# Nanobody swaps against a Marinilabilia response regulator receiver domain

The target is a response regulator receiver domain-containing protein from Marinilabilia; the sequence shown may be one domain of it.

Target: MTEKRTSILICEDDRLMAEIAEQVLSDDTCELTVVENGALAIDELRKRAYDLVITDAVMPERSGLEVTTFIRRHQRLNTPVLMLSGISDLKYVREAKERGVNDFLSKPFSAERLRRKVSQLLKKNLFVSSGLVV

Starting nanobody: QVQLVESGGGLVQAGGSLRLSCAASGYVGRISRMGWFRQAPGKEREGVAAMVLVVDAMLYADSVKGRFTISRDKGKNTVYLQMDSLKPEDTATYYCAALSRTDERRYQWHWGQGTQVTVSS

A model of the two together, with the target as the first chain:
């Protein structure tokens, strides 16, 4: 009867971007938790497990890289991490991958691109198939 | 509670067009997405088109891209599905659907009663 919902943590300090990501990813099979900075993201990671973390690269308090490092080094988890970035610096991308970021999505992004990246990382057909996911 | 009222279905010849509309009422302030699903006899219900309301982003199933267009009235909770170049394979019951937030983190679909679209050869 009760199905386990996919749990996604969204870390984004821009309120409009956070609302966009939330609405684009909303689905009746998901739980979405939105936090406005990296410190709050770390607090959430201590409270419960997540199936995916979506984080902005640059945030107050803790960066997306620091959130990723917390997951990989302190929690020792392989939770998928999608980084949202307006940064095209190849050195930054290389460092982020080394710290354990799984994929990137450049800003600005379309709803379709965000949904496709999330579906790939979750290994679930949530958004673009013929089922109940649109 | 969200209530959805659909209209515009009917019988049309292949190659023809239909326009579906759906008005949402009730507790509409938490709707994140509105769209259309369809179900043909013996098949699973499938998504057809949807709009993410905060940015008016339009999503389409591959089978209808280029033939169907979702739109809405700005400032209203009414969505439309313009269906052009209809094929017999488009024959189905079409359901308006709205996804709304039910609590801090969870969402639920609300469904219309459905409207029949029949495309004859």
């Amino acid at each position: 009867m009760t199905e386990k919902r996919t749990s996604i943590l969204i870390c984004e300090d821009d309120r409009l971007m956070a609302e966009i990501a939330e609405q684009v990813l909303s689905d009746d099979t998901c739980e979405l938790t939105v936090v406005e900075n990296g410190a709050l993201a770390i607090d959430e990671l201590r409270k419960r497990a997540y199936d995916l973390v979506i984080t902005d690269a640059v945030m107050p308090e803790r960066s997306g890289l620091e959130v990723t490092t917390f997951i990989r080094r302190h929690q020792r988890l392989n939770t998928p991490v999608l980084m949202l970035s307006g940064i095209s610096d190849l050195k930054y991308v290389r460092e982020a991958k080394e710290r354990g970021v799984n994929d990137f999505l450049s800003k600005p992004f379309s709803a379709e691109r965000l949904r496709r990246k999330v579906s790939q990382l979750l290994k679930k057909n949530l958004f673009v198939s013929s089922g109940l996911v649109v | 509670q969200v209530q959805l009222v659909e209209s515009g279905g009917g019988l049309v010849q292949a190659g023809g067009s239909l326009r579906l509309s759906c008005a949402a009422s009730g507790y509409v302030g938490r709707i994140s997405r509105m769209g259309w699903f369809r179900q043909a006899p013996g098949k699973e219900r499938e998504g057809v088109a949807a709009m993410v309301l905060v940015v008016d982003a339009m999503l389409y199933a591959d089978s209808v891209k280029g033939r169907f267009t979702i739109s809405r009235d700005k400032g209203k909770n009414t969505v439309y599905l313009q269906m052009d170049s209809l094929k017999p394979e488009d024959t189905a019951t079409y359901y308006c659907a709205a996804l709304s937030r039910t609590d801090e983190r969870r969402y639920q679909w609300h469904w219309g009663q459905g409207t029949q679209v029949t495309v004859s050869s």

Every structure, contact and binding effect described here is a computational prediction, not a measurement. Residues are numbered sequentially along each chain.

## 1. R33S

R33 sits in CDR1 of the nanobody. Its side chain hydrogen-bonds to the target backbone at Q23, V24, S26 and V134, and also to the S26 side chain, while lying close to the like-charged R115. The swap puts a short, neutral serine there.

This mutant is predicted to weaken binding greatly, so the starting design remains the best design so far. The model finds no dependable placement for the nanobody, which leaves no new contacts to read. The likely reason is reach: serine is probably too short to replace what arginine does here.

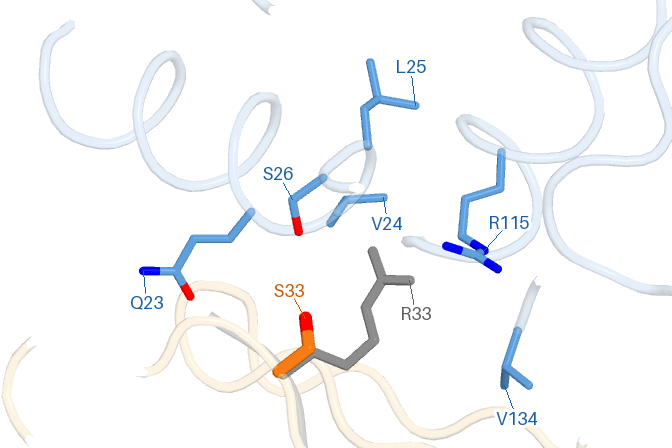
R33S with the old side chain in gray, the new one in orange and target residues Q23, V24, L25, S26, R115 and V134 in blue, the variant laid onto the earlier design's pose. In every panel, a dashed line is a polar contact in that particular model; the description keeps to bonds found in a majority of the models.

## 2. Y107Q

Y107 is in CDR3. It hydrogen-bonds to the target's E22, at the end of a helix, and its ring rests against S26, D27 and L32. Glutamine is still polar but has no ring.

The Y107Q mutant is expected to be a much weaker binder, and the starting design stays in place. Again the predicted complex is too uncertain to give a contact list. Losing the aromatic surface that covers S26, D27 and L32 probably costs more than glutamine's polarity can repay.

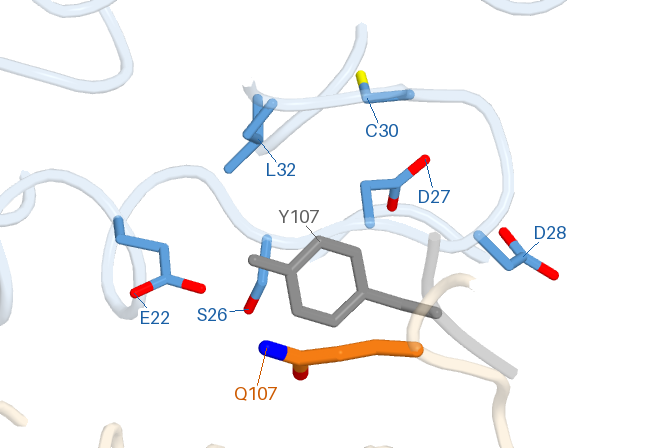
Y107Q beside target residues E22, S26, D27, D28, C30 and L32, the variant laid onto the earlier design's pose.

## 3. L99H

L99, also in CDR3, lies against S26 and D27 in the loop that follows the target's helix. Histidine swaps its aliphatic side chain for a more polar ring.

Binding is predicted to diminish greatly, and the best design so far is unchanged. No trustworthy pose comes out, so what H99 would touch is unknown. A plausible reading is that this spot prefers a purely aliphatic side chain to a polar ring.

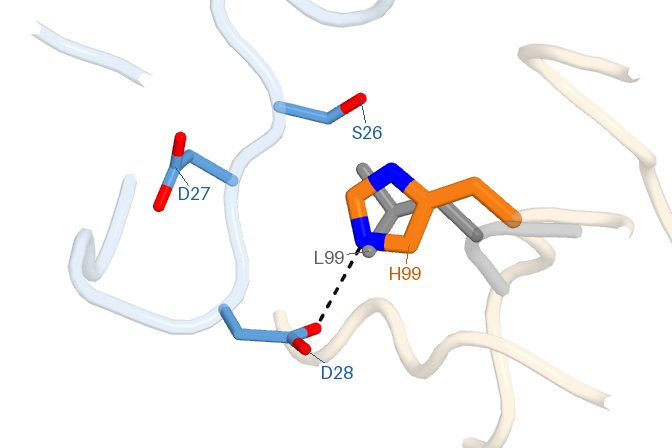
L99H beside target residues S26, D27 and D28.

## 4. A50V

A50 is in CDR2 and makes a small contact with V134, the last residue of the target chain. Valine is a modest enlargement that stays hydrophobic.

This swap is predicted to leave binding about where it was, and it is not carried forward. V50 touches L132 as well as V134, while Y107 loses its contact with D27. The extra hydrophobic contact and the one lost elsewhere may roughly offset each other.

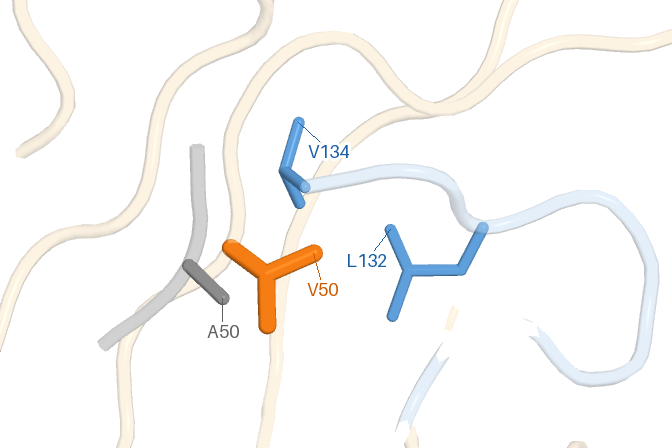
A50V beside target residues L132 and V134.

## 5. R33N

Back to R33 in CDR1, with its hydrogen bonds to the backbone of Q23, V24, S26 and V134 and to the S26 side chain. Asparagine can still hydrogen-bond, but it is shorter and uncharged.

The R33N mutant is expected to be a far weaker binder, so the starting design holds. As with serine, the model cannot settle on how the two proteins meet. Hydrogen-bonding ability alone seems not to be enough; length, positive charge or both probably matter.

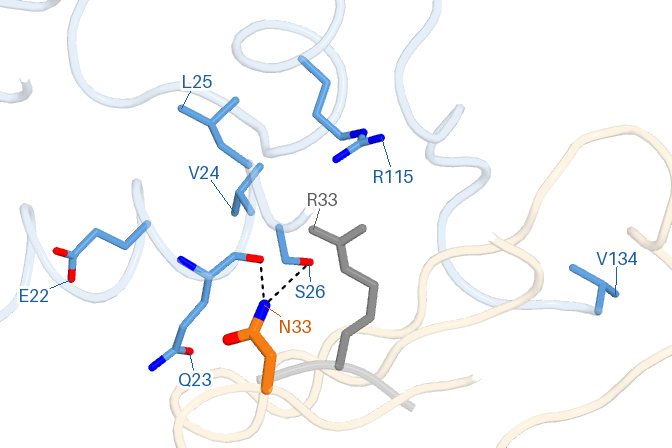
R33N beside target residues E22, Q23, V24, L25, S26, R115 and V134.

## 6. R101V

R101 in CDR3 forms a salt bridge with the target's E22. Valine is shorter, neutral and hydrophobic.

The prediction is a large loss of binding, and the best design so far does not change. The interface is no longer predicted with any confidence. Valine cannot pair with a negative charge, so E22 probably loses its partner.

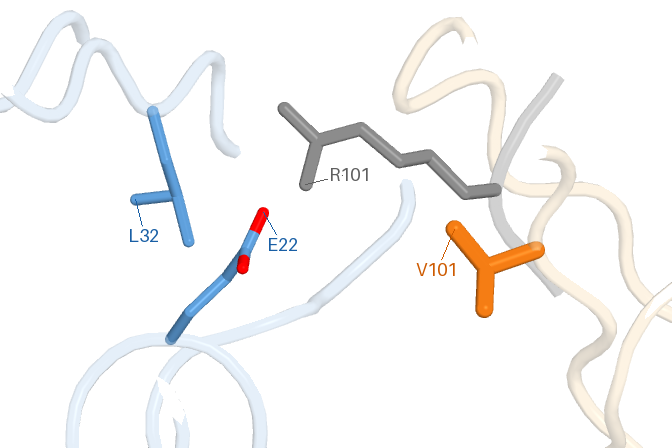
R101V beside target residues E22 and L32.

## 7. Y107F

Y107 returns, with its hydrogen bond to E22 and its ring against S26, D27 and L32. Phenylalanine keeps the ring and drops only the hydroxyl.

This mutant is predicted to strengthen binding, and Y107F becomes the best design so far. F107 still touches S26, D27 and L32, without the bond to E22. Elsewhere, W109 gains a hydrogen bond to D27 and L59 loses its contact with R115. The ring, rather than the hydroxyl, is probably what matters at this position.

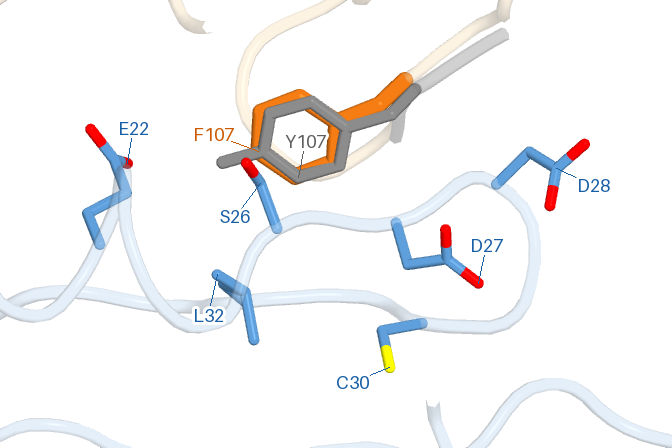
Y107F beside target residues E22, S26, D27, D28, C30 and L32.

## 8. R33K

In the Y107F design, R33 hydrogen-bonds to the backbone of Q23, V24 and S26 and still lies close to R115. Lysine keeps the positive charge and a long side chain, but has a smaller charged group.

R33K is predicted to boost binding and joins Y107F in the best design so far. K33 hydrogen-bonds to the backbone of V24 and S26 and also rests against V24. The whole pose shifts: A50 now meets F127, L59 regains R115, and F107's backbone bonds to R5, while F107 loses D27 and W109 loses L132. Lysine probably works where serine and asparagine do not because it keeps both length and charge; with so much moving, its edge over arginine is harder to assign.

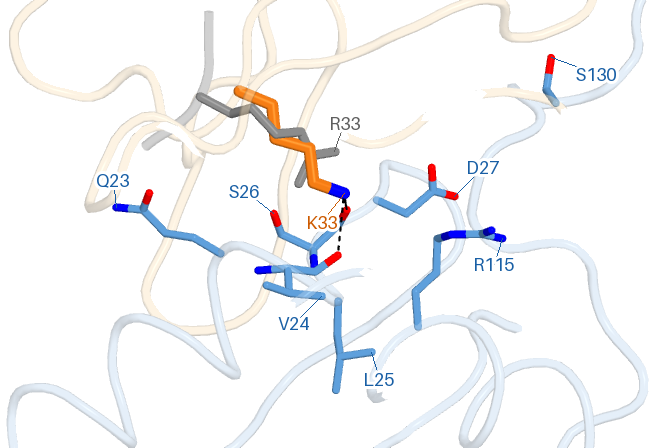
R33K beside target residues Q23, V24, L25, S26, D27, R115 and S130.

## 9. L99I

L99 still lies against S26 and D27. Isoleucine has the same size and hydrophobic character, with its branch placed closer to the backbone.

The L99I mutant is expected to be a stronger binder, and it becomes the best design so far, now carrying Y107F+R33K+L99I. I99 touches the same two residues. Around it, K33 trades V24 for Q23, L53 gains a backbone hydrogen bond to Q23, F107 loses its backbone bond to R5, and D62 comes near the like-charged E112. The direct contacts do not explain the gain; a slightly better fit of the branched side chain is only a guess.

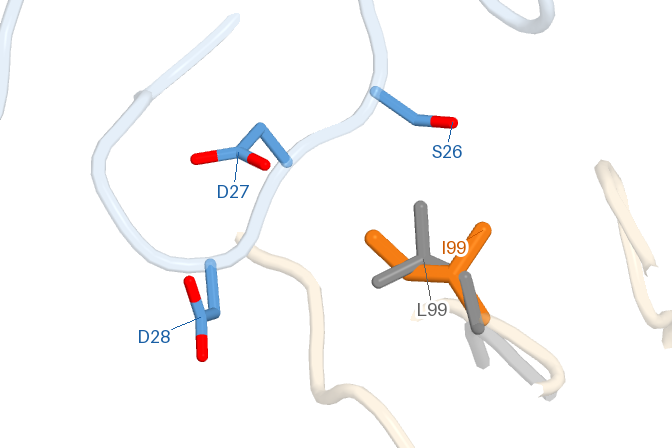
L99I beside target residues S26, D27 and D28.

## 10. V55I

V55 in CDR2 makes a hydrophobic contact with I20 on the target's helix. Isoleucine adds one carbon.

Predicted binding stays about level, so the swap is dropped. I55 touches I20 just as valine did, and R105 loses its contact with E31. The added carbon apparently finds nothing new to touch.

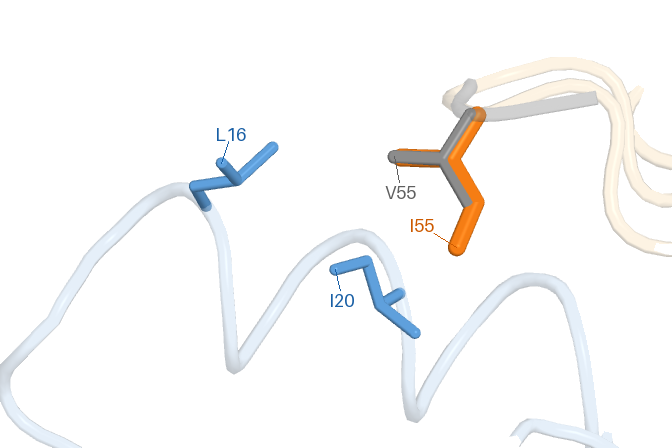
V55I beside target residues L16 and I20.

## 11. L53I

L53, also in CDR2, meets the target through its backbone, which hydrogen-bonds to Q23. The swap changes only the shape of the side chain.

No real change in binding is predicted, and the best design so far stands. The backbone bond to Q23 survives, though R105 loses its contact with T33. Since the backbone makes the contact here, a similar side chain would be expected to matter little.

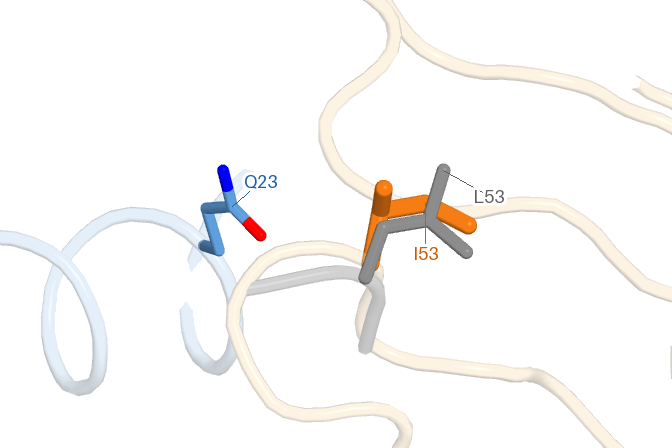
L53I beside target residue Q23.

## 12. A50I

Since the pose shift, A50 touches F127 rather than V134. Isoleucine is a larger hydrophobic step than the valine tried earlier.

This mutant is expected to bind about as well as its parent, and it is not kept. I50 still touches F127, while F37 gains V128 and W111 gains S129. These extra contacts bring no predicted benefit, and the contact list does not say why.

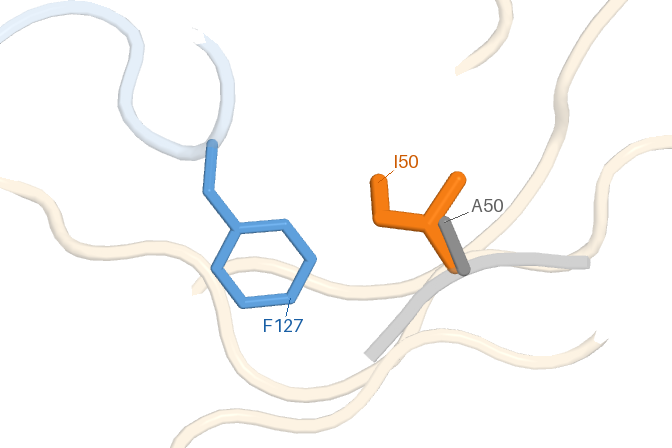
A50I beside target residue F127.

## 13. R105G

R105 in CDR3 lies along the target strand at E31, L32 and T33, shares a backbone-to-backbone hydrogen bond with L32, and sits near the like-charged R48. Glycine removes the whole side chain.

The swap is predicted to weaken binding, and R105 stays. G105 keeps no steady contact with the target. F107 gains D27, but R106 loses its contact with E31. With no side chain to lie along the strand, glycine probably gives up most of what this position offers.

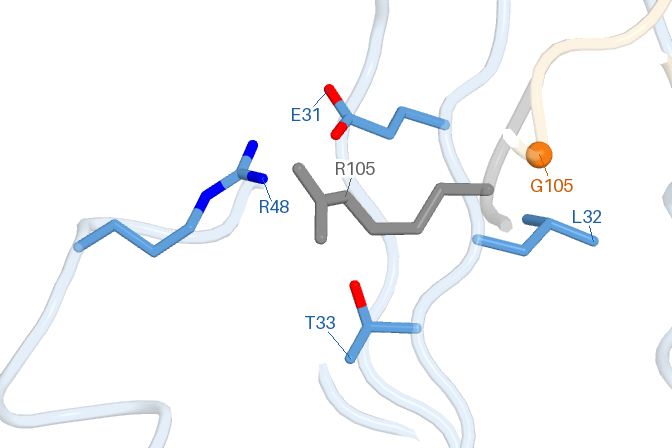
R105G beside target residues E31, L32, T33 and R48.

## 14. E104A

E104 is R105's neighbor in CDR3, and it only grazes L32. Alanine removes its charge and most of its side chain.

Predicted binding is essentially the same, and the best design so far is kept. A104 makes only marginal contact, with E22 and L32. A side chain that contributes so little can probably be trimmed at little cost.

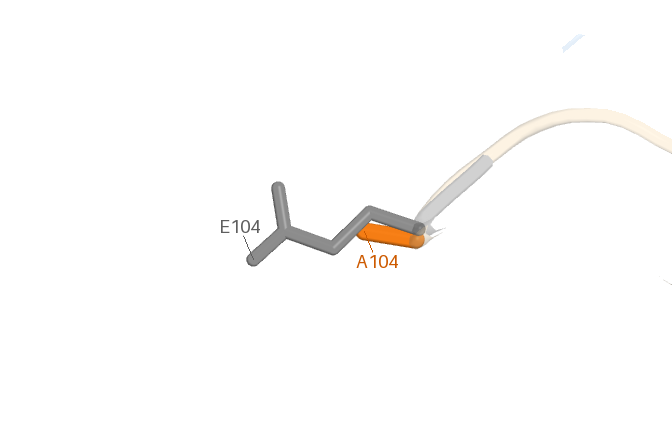
E104A, with no target residue close enough to be drawn.

## 15. S32D

S32 in CDR1 rests against Q23 and hydrogen-bonds to S26. Aspartate is somewhat larger and brings a negative charge.

S32D is predicted to diminish binding severely, so serine remains. The model gives no reliable arrangement of the two chains. The added charge and bulk probably suit this small, polar contact poorly.

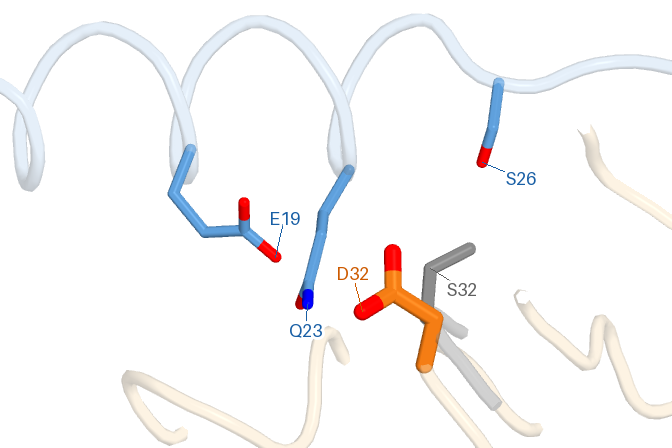
S32D beside target residues E19, Q23 and S26, the variant laid onto the earlier design's pose.

## 16. R30P

R30 is in CDR1 too, but has no steady contact with the target. Proline removes its charge and stiffens the backbone.

The mutant is predicted to bind about equally well and is not carried forward. P30 makes no steady contact either, although R105 loses its touch on E31. A residue outside the contact area would be expected to have little direct effect.

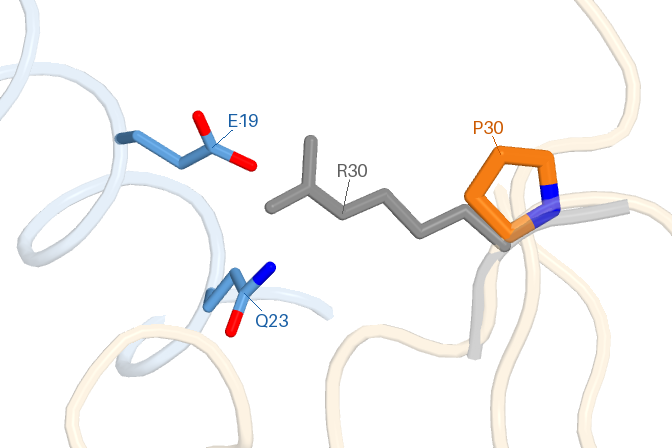
R30P beside target residues E19 and Q23.

## 17. R105V

R105 is tested again, with its contacts to E31, L32 and T33, its backbone pairing with L32, and R48 nearby. Valine keeps some hydrophobic bulk but loses the length and charge.

Binding is predicted to weaken greatly, more than with glycine, and R105 is retained. The predicted interface is lost as a readable structure. Both replacements lack arginine's long, charged side chain, which probably matters beside E31; why valine fares worse than glycine is not clear from the contacts.

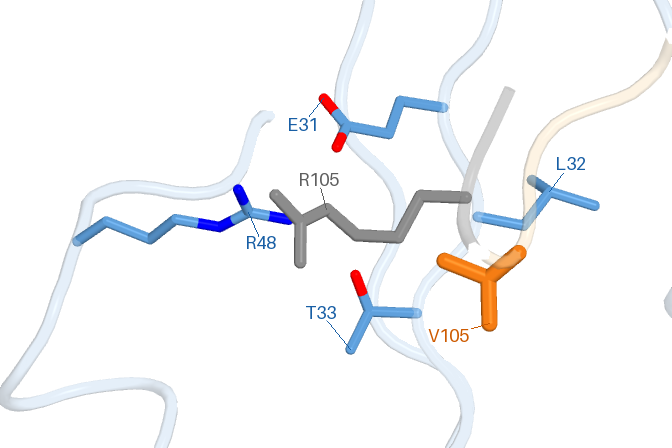
R105V beside target residues E31, L32, T33 and R48.

## The final design

The overall best is the mutant from trial 9, with Y107F+R33K+L99I. It is expected to be a far stronger binder than the starting design.

Final nanobody: QVQLVESGGGLVQAGGSLRLSCAASGYVGRISKMGWFRQAPGKEREGVAAMVLVVDAMLYADSVKGRFTISRDKGKNTVYLQMDSLKPEDTATYYCAAISRTDERRFQWHWGQGTQVTVSS

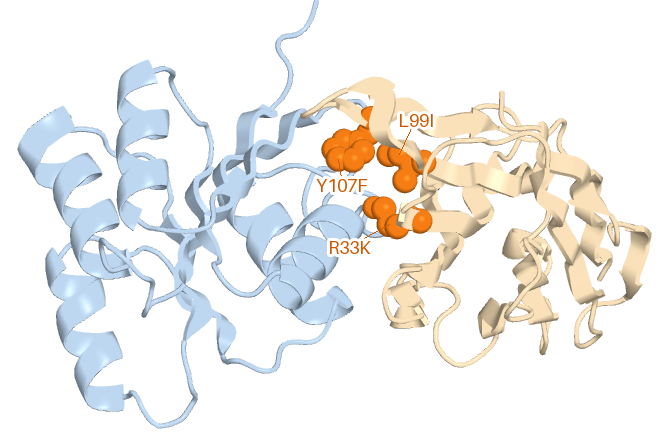
The whole final complex, with the target in pale blue, the binder in pale orange and the side chains that differ from the start as orange spheres.

## What this target wants from a binder

The predictions favor a nanobody that reads the end of the target's helix, the loop after it and the neighboring strand. Position 33 needs a long, positively charged side chain that can reach the backbone around V24 and S26. Lysine is favored over arginine, at least alongside Y107F, while short, neutral serine and asparagine are strongly disfavored. Next to it, position 32 favors a small polar serine against Q23 and S26, and aspartate is best avoided.

In CDR3, position 107 favors an aromatic ring over S26 and L32. Phenylalanine beats tyrosine, and ringless glutamine does badly. Position 99 favors an aliphatic side chain against S26 and D27, with isoleucine ahead of leucine and histidine to be avoided. R101 pairs with E22, and the one replacement tried, neutral valine, is costly. R105 should keep its long, charged side chain along E31, L32 and T33, since both glycine and valine hurt, despite R48 nearby.

CDR2 is more forgiving. Positions 50, 53 and 55 accept slightly different hydrophobic side chains without clear gain or loss, so modest resizing there looks unrewarding. Positions 30 and 104 also tolerate change, as expected where contact is slight or absent.

The broader lesson is to keep the chemistry a contact depends on and vary its details. All three favored swaps do this: tyrosine to phenylalanine, arginine to lysine, leucine to isoleucine. Each was tested on top of the previous one, so how much each would give alone in the starting design, apart from Y107F, remains unknown.